A surface made of the end of a helix and the loops beyond it poses a mixed chemical problem: a partner must cover exposed nonpolar groups while accommodating the charges and backbone amides that lie beside them. The site considered here, on the HicA toxin of a bacterial toxin-antitoxin system, was of this kind, and its partner was a 92-residue minibinder.

Target sequence: MPMKVREILKLLKQDGWYEVEQEGSHRQFKHPVKKGKVTVPVHSKNDDLTPRTEKSILKQAGLI

Starting binder: SEEEDRRVEEFLREVMRKYFKSMSEGDIRELARELVRRLGIDPGNLEKVAKVIRAFRNVFLEIMRENGSVSERLIESLAEGMMGMLKRIRNQ

Computed backbone of the complex, before any changes:
């Protein structure tokens, strides 16, 4: 079952990711301990993520 | 409660604005005890809470050093992230 954009944003916040800047429709997140950055495409928070995009975000966040 | 969690998040934004720049280790542990109490976190996790405070304070100080200030937007985002990690500790 696909996650909505707002749900993956909530998951990132619960893991400690904070938003640093937005580039068009893309929000970018950093973590106080984890290295790297996570980028989430946000056109509408109610949009469903594709399975590919969902997995990419989770992998960037080190959650899979 | 959700209302108390929102009040604690607002309190964290104020602590960031007024105190993160100058906090001692004693201040950090005092804040950790207050958060444990207000969020209903198991006191056995006091050190985990202190580590979260230090991690977010380190980010705050790095941004301050690089930019001369930390914007309200960043303070809001940092406080939200910090609350997320604290709530995860509570749910352990």

All structures and binding outcomes described here were predicted by computation, and none was measured in an experiment.

In the starting model, binder helix 3 laid A55, F56 and V59 against target P32, with V59 also reaching target Y18. From helix 4, L78 met target Y18, M85 covered target G16 and H31, and S77 hydrogen-bonded to the backbone of target E19. Binder R73, E80 and R88 formed salt bridges with target E19, K13 and D15, respectively.

Under the first design, R73Y with M85K, interaction with the target was predicted to be disfavored. In helix 4, R73 had paired with target E19 and M85 had rested on target G16 and H31, but the variant could not be placed reliably. Either the lost ion pair or the new charge at a packing position may have been responsible, and the starting binder remained the running best.

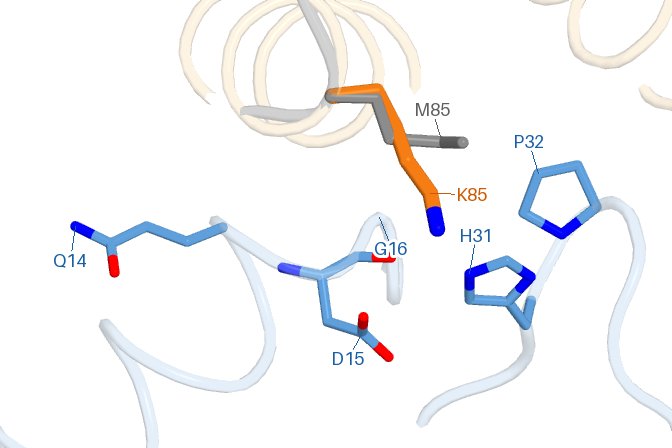
M85K overlaid on the earlier pose near target G16 and H31, with the old side chain gray, the new one orange and target residues blue. Throughout, dashed lines are the polar contacts of just the one model drawn; the text goes by what most predictions agree on, which may be fewer bonds.

E80W and G84Q, both in binder helix 4, weakened predicted binding. E80 had formed a salt bridge with target K13, while G84 only grazed target K13 and Q14. No dependable pose emerged. Tryptophan cannot supply the lost charge, a plausible but unisolated cause, and the pair was dropped.

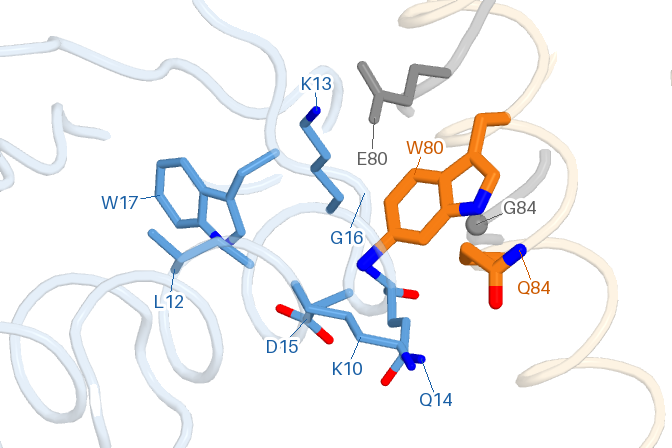
E80W and G84Q beside target K13 and Q14.

For E14D with G81S, the finding was that modelled binding improved. Binder position 14, in helix 1, made no lasting target contact in either form. In helix 4, G81 had scarcely reached the target, whereas serine lay against target G16 and Y18 and hydrogen-bonded to the backbone of target W17. A small hydroxyl probably suited this close approach, outweighing contacts that binder M85 and R88 lost. Both substitutions were carried forward.

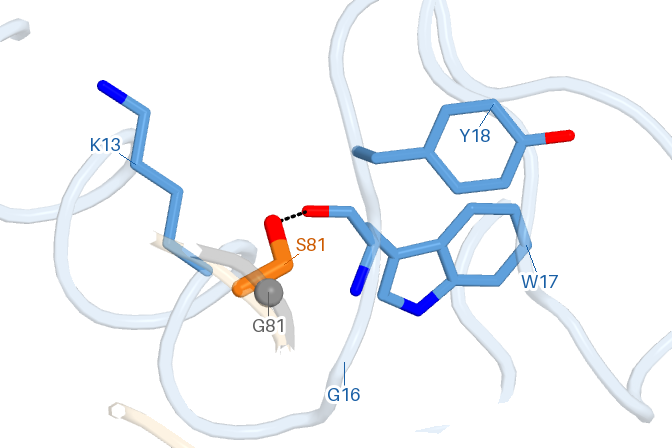
G81S among target G16, W17 and Y18.

S77N was computed to be favorable for binding and joined the running best. Serine and asparagine at this helix 4 position both hydrogen-bonded to the backbone of target E19, and only serine also packed against that residue in this comparison. The amide may have offered better bonding geometry, but the contacts did not explain the gain.

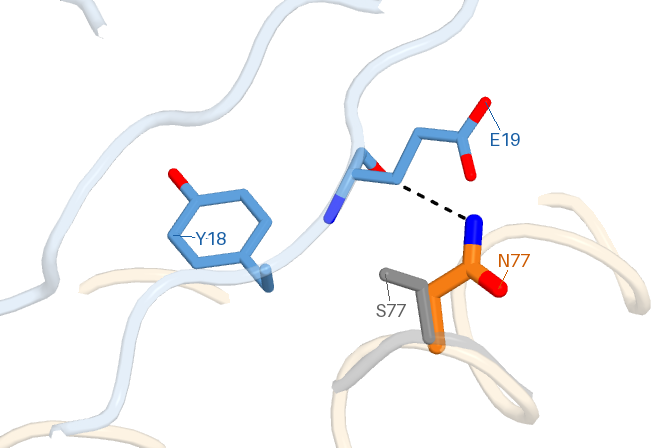
S77N beside target Y18 and E19.

The binder with L46V, A55Q and R88A was predicted to outbind the running best, and all three were retained. In helix 3, position 46 stayed out of contact, while Q55 kept alanine's contact with target P32 and extended it to V33. In helix 4, A88 gave up the salt bridge to target D15 and merely brushed target Q14, and S81 ceased to pack against target G16. Wider coverage of the loop may have helped, and that salt bridge was evidently dispensable in this combination.

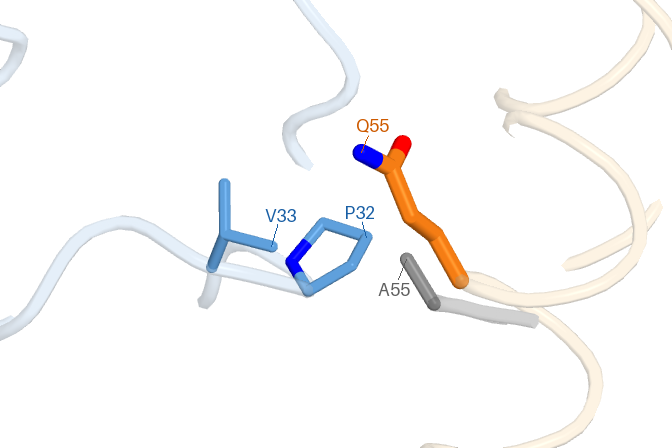
A55Q beside target P32 and V33.

The next design combined F56L and A88Y. Relative to the running best, its predicted affinity was sharply lowered. F56, in helix 3, had lain across target G16 and P32, and A88 had hardly met the target. The variant found no reliable pose. Glycine and proline offer good surfaces for a flat ring, which leucine may have failed to replace, although the bulk of Y88 could also have interfered.

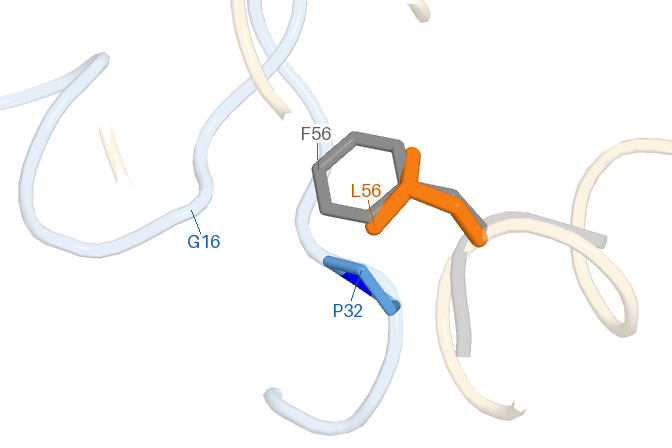
F56L beside target G16 and P32.

With R73I, L74Y and E80T, all in helix 4, the modelled interaction was strongly disfavored. R73 by now had no persistent target contact, and isoleucine made none. L74 had touched target Y18, but tyrosine met target V20 instead, while T80 stayed against target K13 without the salt bridge. Losing either the contact with the ring or the charge pairing could account for the decline.

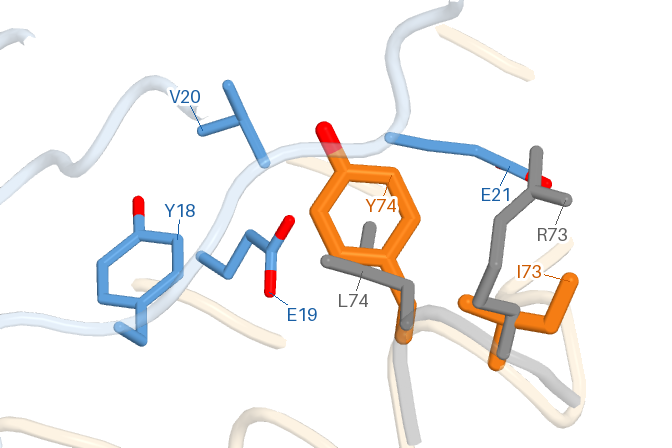
L74Y and R73I near target Y18, E19 and V20.

V59M in helix 3, together with L78M and G84L in helix 4, greatly weakened computed binding. V59 and L78 had both pressed against target Y18, with V59 also meeting target P32, and G84 had skirted target K13 and Q14. Flexible methionines may have fitted the ring less well than the branched originals, but without a trustworthy pose the cause stayed open.

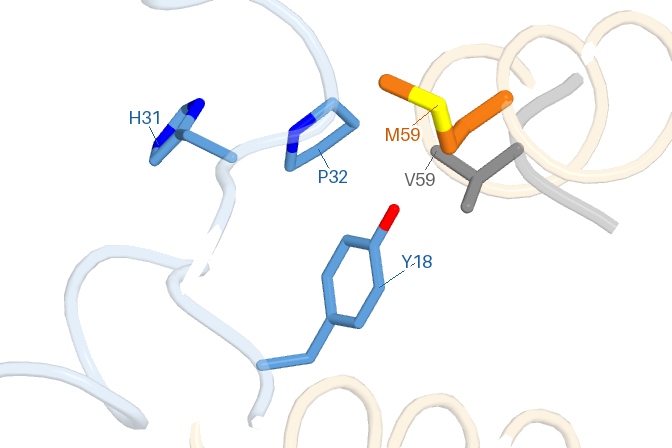
V59M near target Y18, H31 and P32.

The prediction for R73K, L78Y and G84Y was that binding deteriorated severely. Of these helix 4 residues, only L78 had been firmly engaged, against target Y18. The variant had no well-defined placement, perhaps because tyrosines crowded spaces that had held a leucine and a glycine.

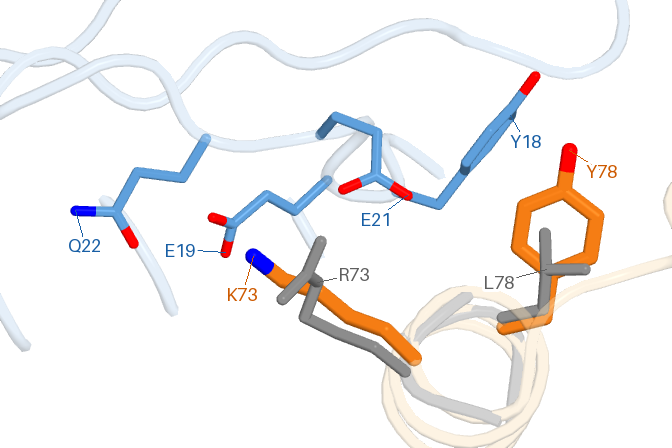
L78Y and R73K overlaid on the earlier pose near target Y18 and E19.

F56M with N77Y was highly unfavorable for predicted binding. F56 had covered target G16 and P32, and N77 had rested on target E19 while hydrogen-bonding to its backbone. No convincing complex was obtained, and the loss of either the ring or the compact amide could have been the reason.

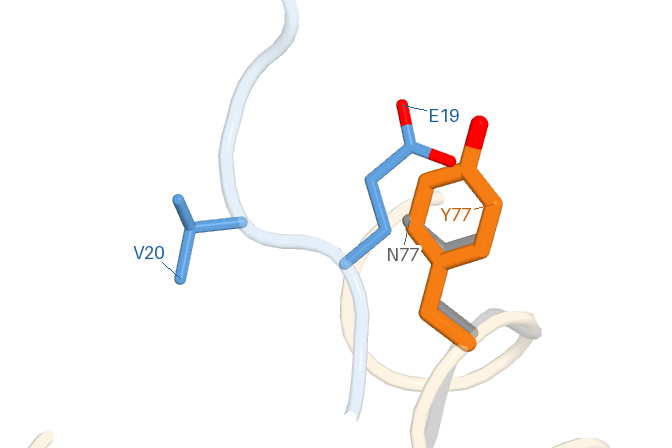
N77Y overlaid on the earlier pose beside target E19 and V20.

The binder with F56T, V59K and A88Y was expected to underperform the running best by a wide margin. F56 and V59 had formed a nonpolar patch over target G16, Y18 and P32, with A88 at the fringe of the site. The variant's position was uncertain. Shrinking that patch and adding a charge probably made it a poorer cover for the target's rings.

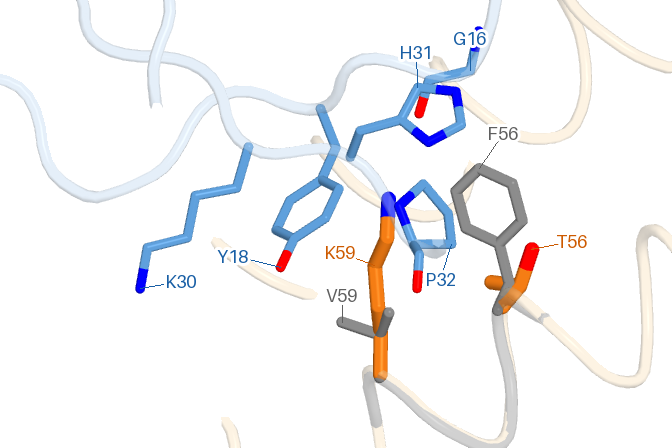
F56T and V59K overlaid on the earlier pose near target G16, Y18 and P32.

Another design paired Q55K with N77T. Its computed affinity fell far below that of the running best. Q55 had lain along target P32 and V33, and N77 had bonded to the backbone of target E19. No secure pose resulted. Serine had made the same bond, so short reach alone was an unlikely explanation; threonine's branching or lysine's charge may have mattered more.

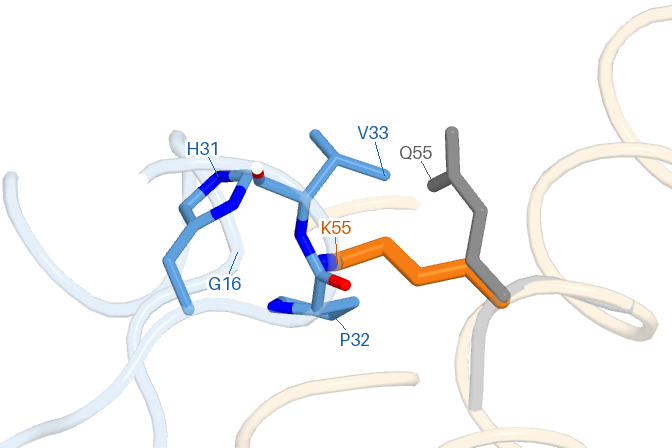
Q55K overlaid on the earlier pose near target P32 and V33.

Under L74V and M85V, both in helix 4, the predicted interaction was heavily disfavored. V74 lost leucine's contact with target Y18, and V85 only skimmed the stretch where methionine had packed against target D15 and G16. Binder Q55 also lost its contact with target P32. Valine preserved nonpolar character but seemingly lacked the reach needed at one or both positions.

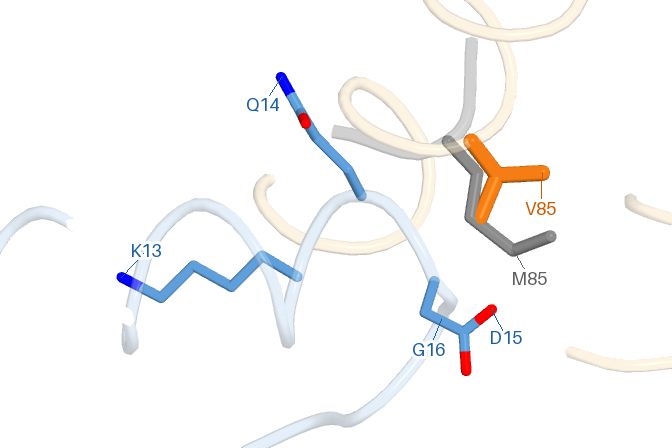
M85V beside target K13, Q14, D15 and G16.

M83I and G84Q, neighbors in helix 4, strengthened predicted binding and entered the running best. Position 83 had no steady contact before or after. Q84 settled against target K13 and Q14, which glycine had only grazed, and binder F56 gained contact with target Y18. Glutamine plausibly filled a gap, though I83 may have contributed indirectly. The result also suggested that E80W had been the liability when G84Q first appeared, albeit in a different background.

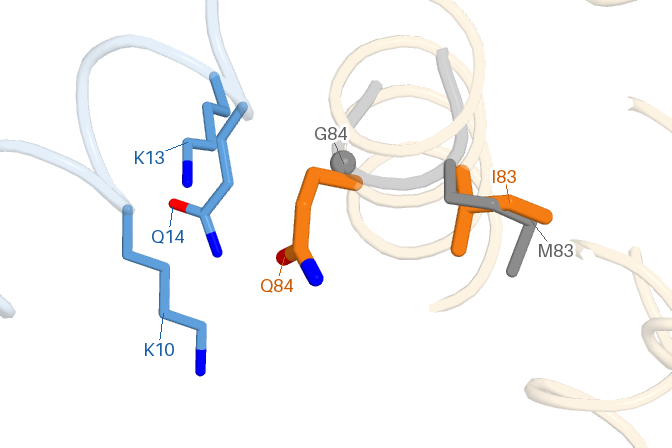
G84Q and M83I near target K10, K13 and Q14.

For N77Q with L78Y, the computed result was that binding deteriorated steeply. N77 had held the backbone of target E19, and L78 had adjoined target Y18. The variant could not be positioned with confidence. An extra methylene may have misplaced the amide, or tyrosine may have been too large at position 78.

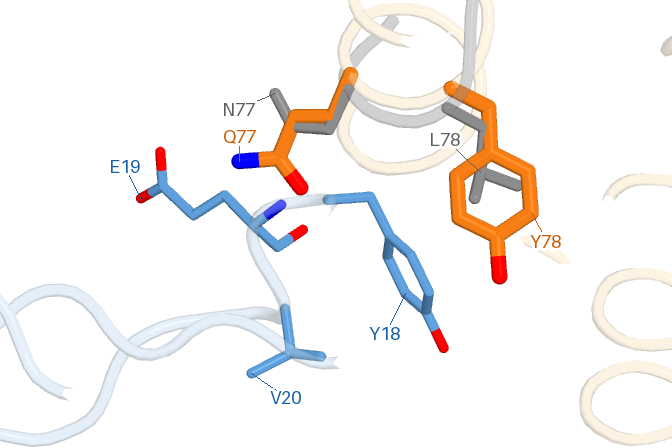
N77Q and L78Y overlaid on the earlier pose beside target Y18, E19 and V20.

F56D was predicted to be very unfavorable for binding. The phenyl ring had spanned target G16, Y18 and P32, and no credible pose survived its replacement. Here the loss could be assigned to a single substitution. Aspartate offers little nonpolar surface and is costly to strip of water, which probably made it unsuited to this patch.

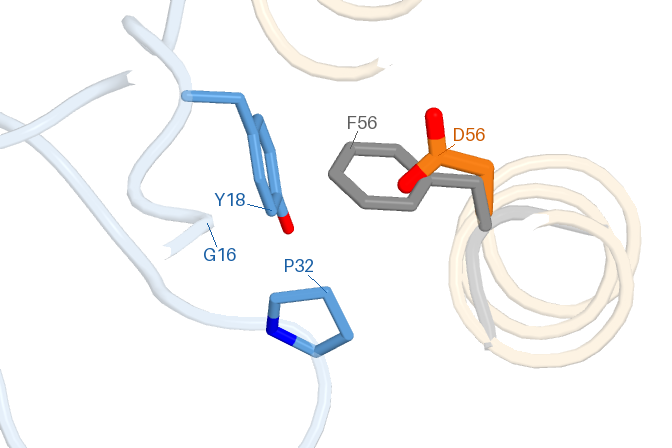
F56D overlaid on the earlier pose among target G16, Y18 and P32.

The binder with L78W, E80Q and M85Q fell well short of the running best in modelled binding. The original helix 4 residues had supplied, in turn, contact with target Y18, the salt bridge to target K13, and cover for target Q14, D15 and G16. With no reliable pose, the effects of added bulk, lost charge and greater polarity could not be separated.

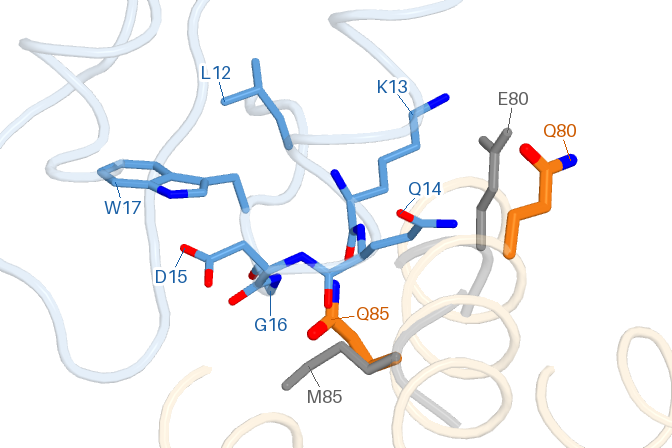
M85Q and E80Q overlaid on the earlier pose near target K13, Q14, D15 and G16.

A further design joined Q84Y and M85D. Relative to the running best, its expected affinity was much lower. Q84 had lain against target K13 and Q14, and M85 against target Q14, D15 and G16. The variant gave no clear binding arrangement. Aspartate may have repelled target D15, and tyrosine may have overfilled the space that glutamine occupied.

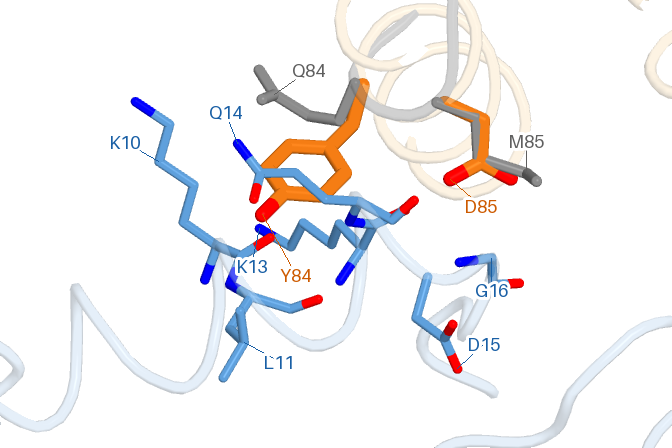
M85D and Q84Y overlaid on the earlier pose near target K13, Q14 and D15.

The best design overall was the one completed by M83I and G84Q, which also carried E14D, L46V, A55Q, S77N, G81S and R88A. Its predicted binding was far better than that of the starting binder, and its interface was modelled with confidence.

Final binder: SEEEDRRVEEFLRDVMRKYFKSMSEGDIRELARELVRRLGIDPGNVEKVAKVIRQFRNVFLEIMRENGSVSERLIENLAESMIQMLKAIRNQ

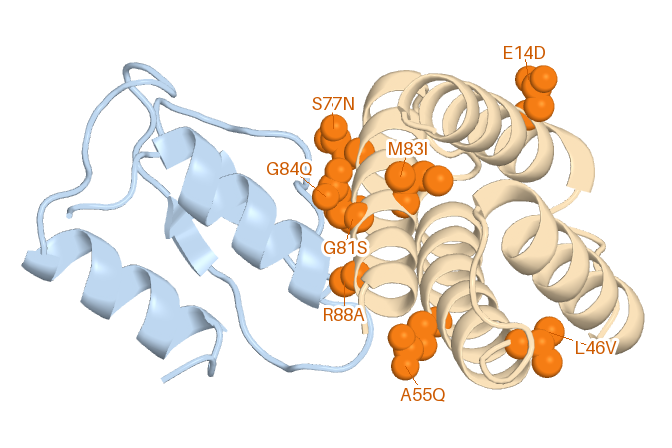
The whole final complex, with the target pale blue, the binder pale orange and side chains that differ from the start as orange spheres.

The predictions favored a closely fitted nonpolar center over target G16, Y18 and P32, built from an aromatic ring at binder position 56, valine at 59 and leucines at 74 and 78. Beside it they favored compact polar groups that bonded to the target's backbone, N77 to target E19 and S81 to target W17. Longer side chains suited the rim: Q55 along target P32 and V33, an acidic E80 opposite target K13, and Q84 and M85 over the end of the target's helix. The starting salt bridges from binder positions 73 and 88 were not needed in the best model.

The clearest thing to avoid was aspartate in place of binder F56. On the less direct evidence of combined substitutions, the predictions also disfavored other departures from that ring, larger aromatics at 78, charge at 59 or 85, shortening to valine at 74 and 85, loss of the acid at 80, leucine or tyrosine at 84, and threonine, glutamine or tyrosine at 77.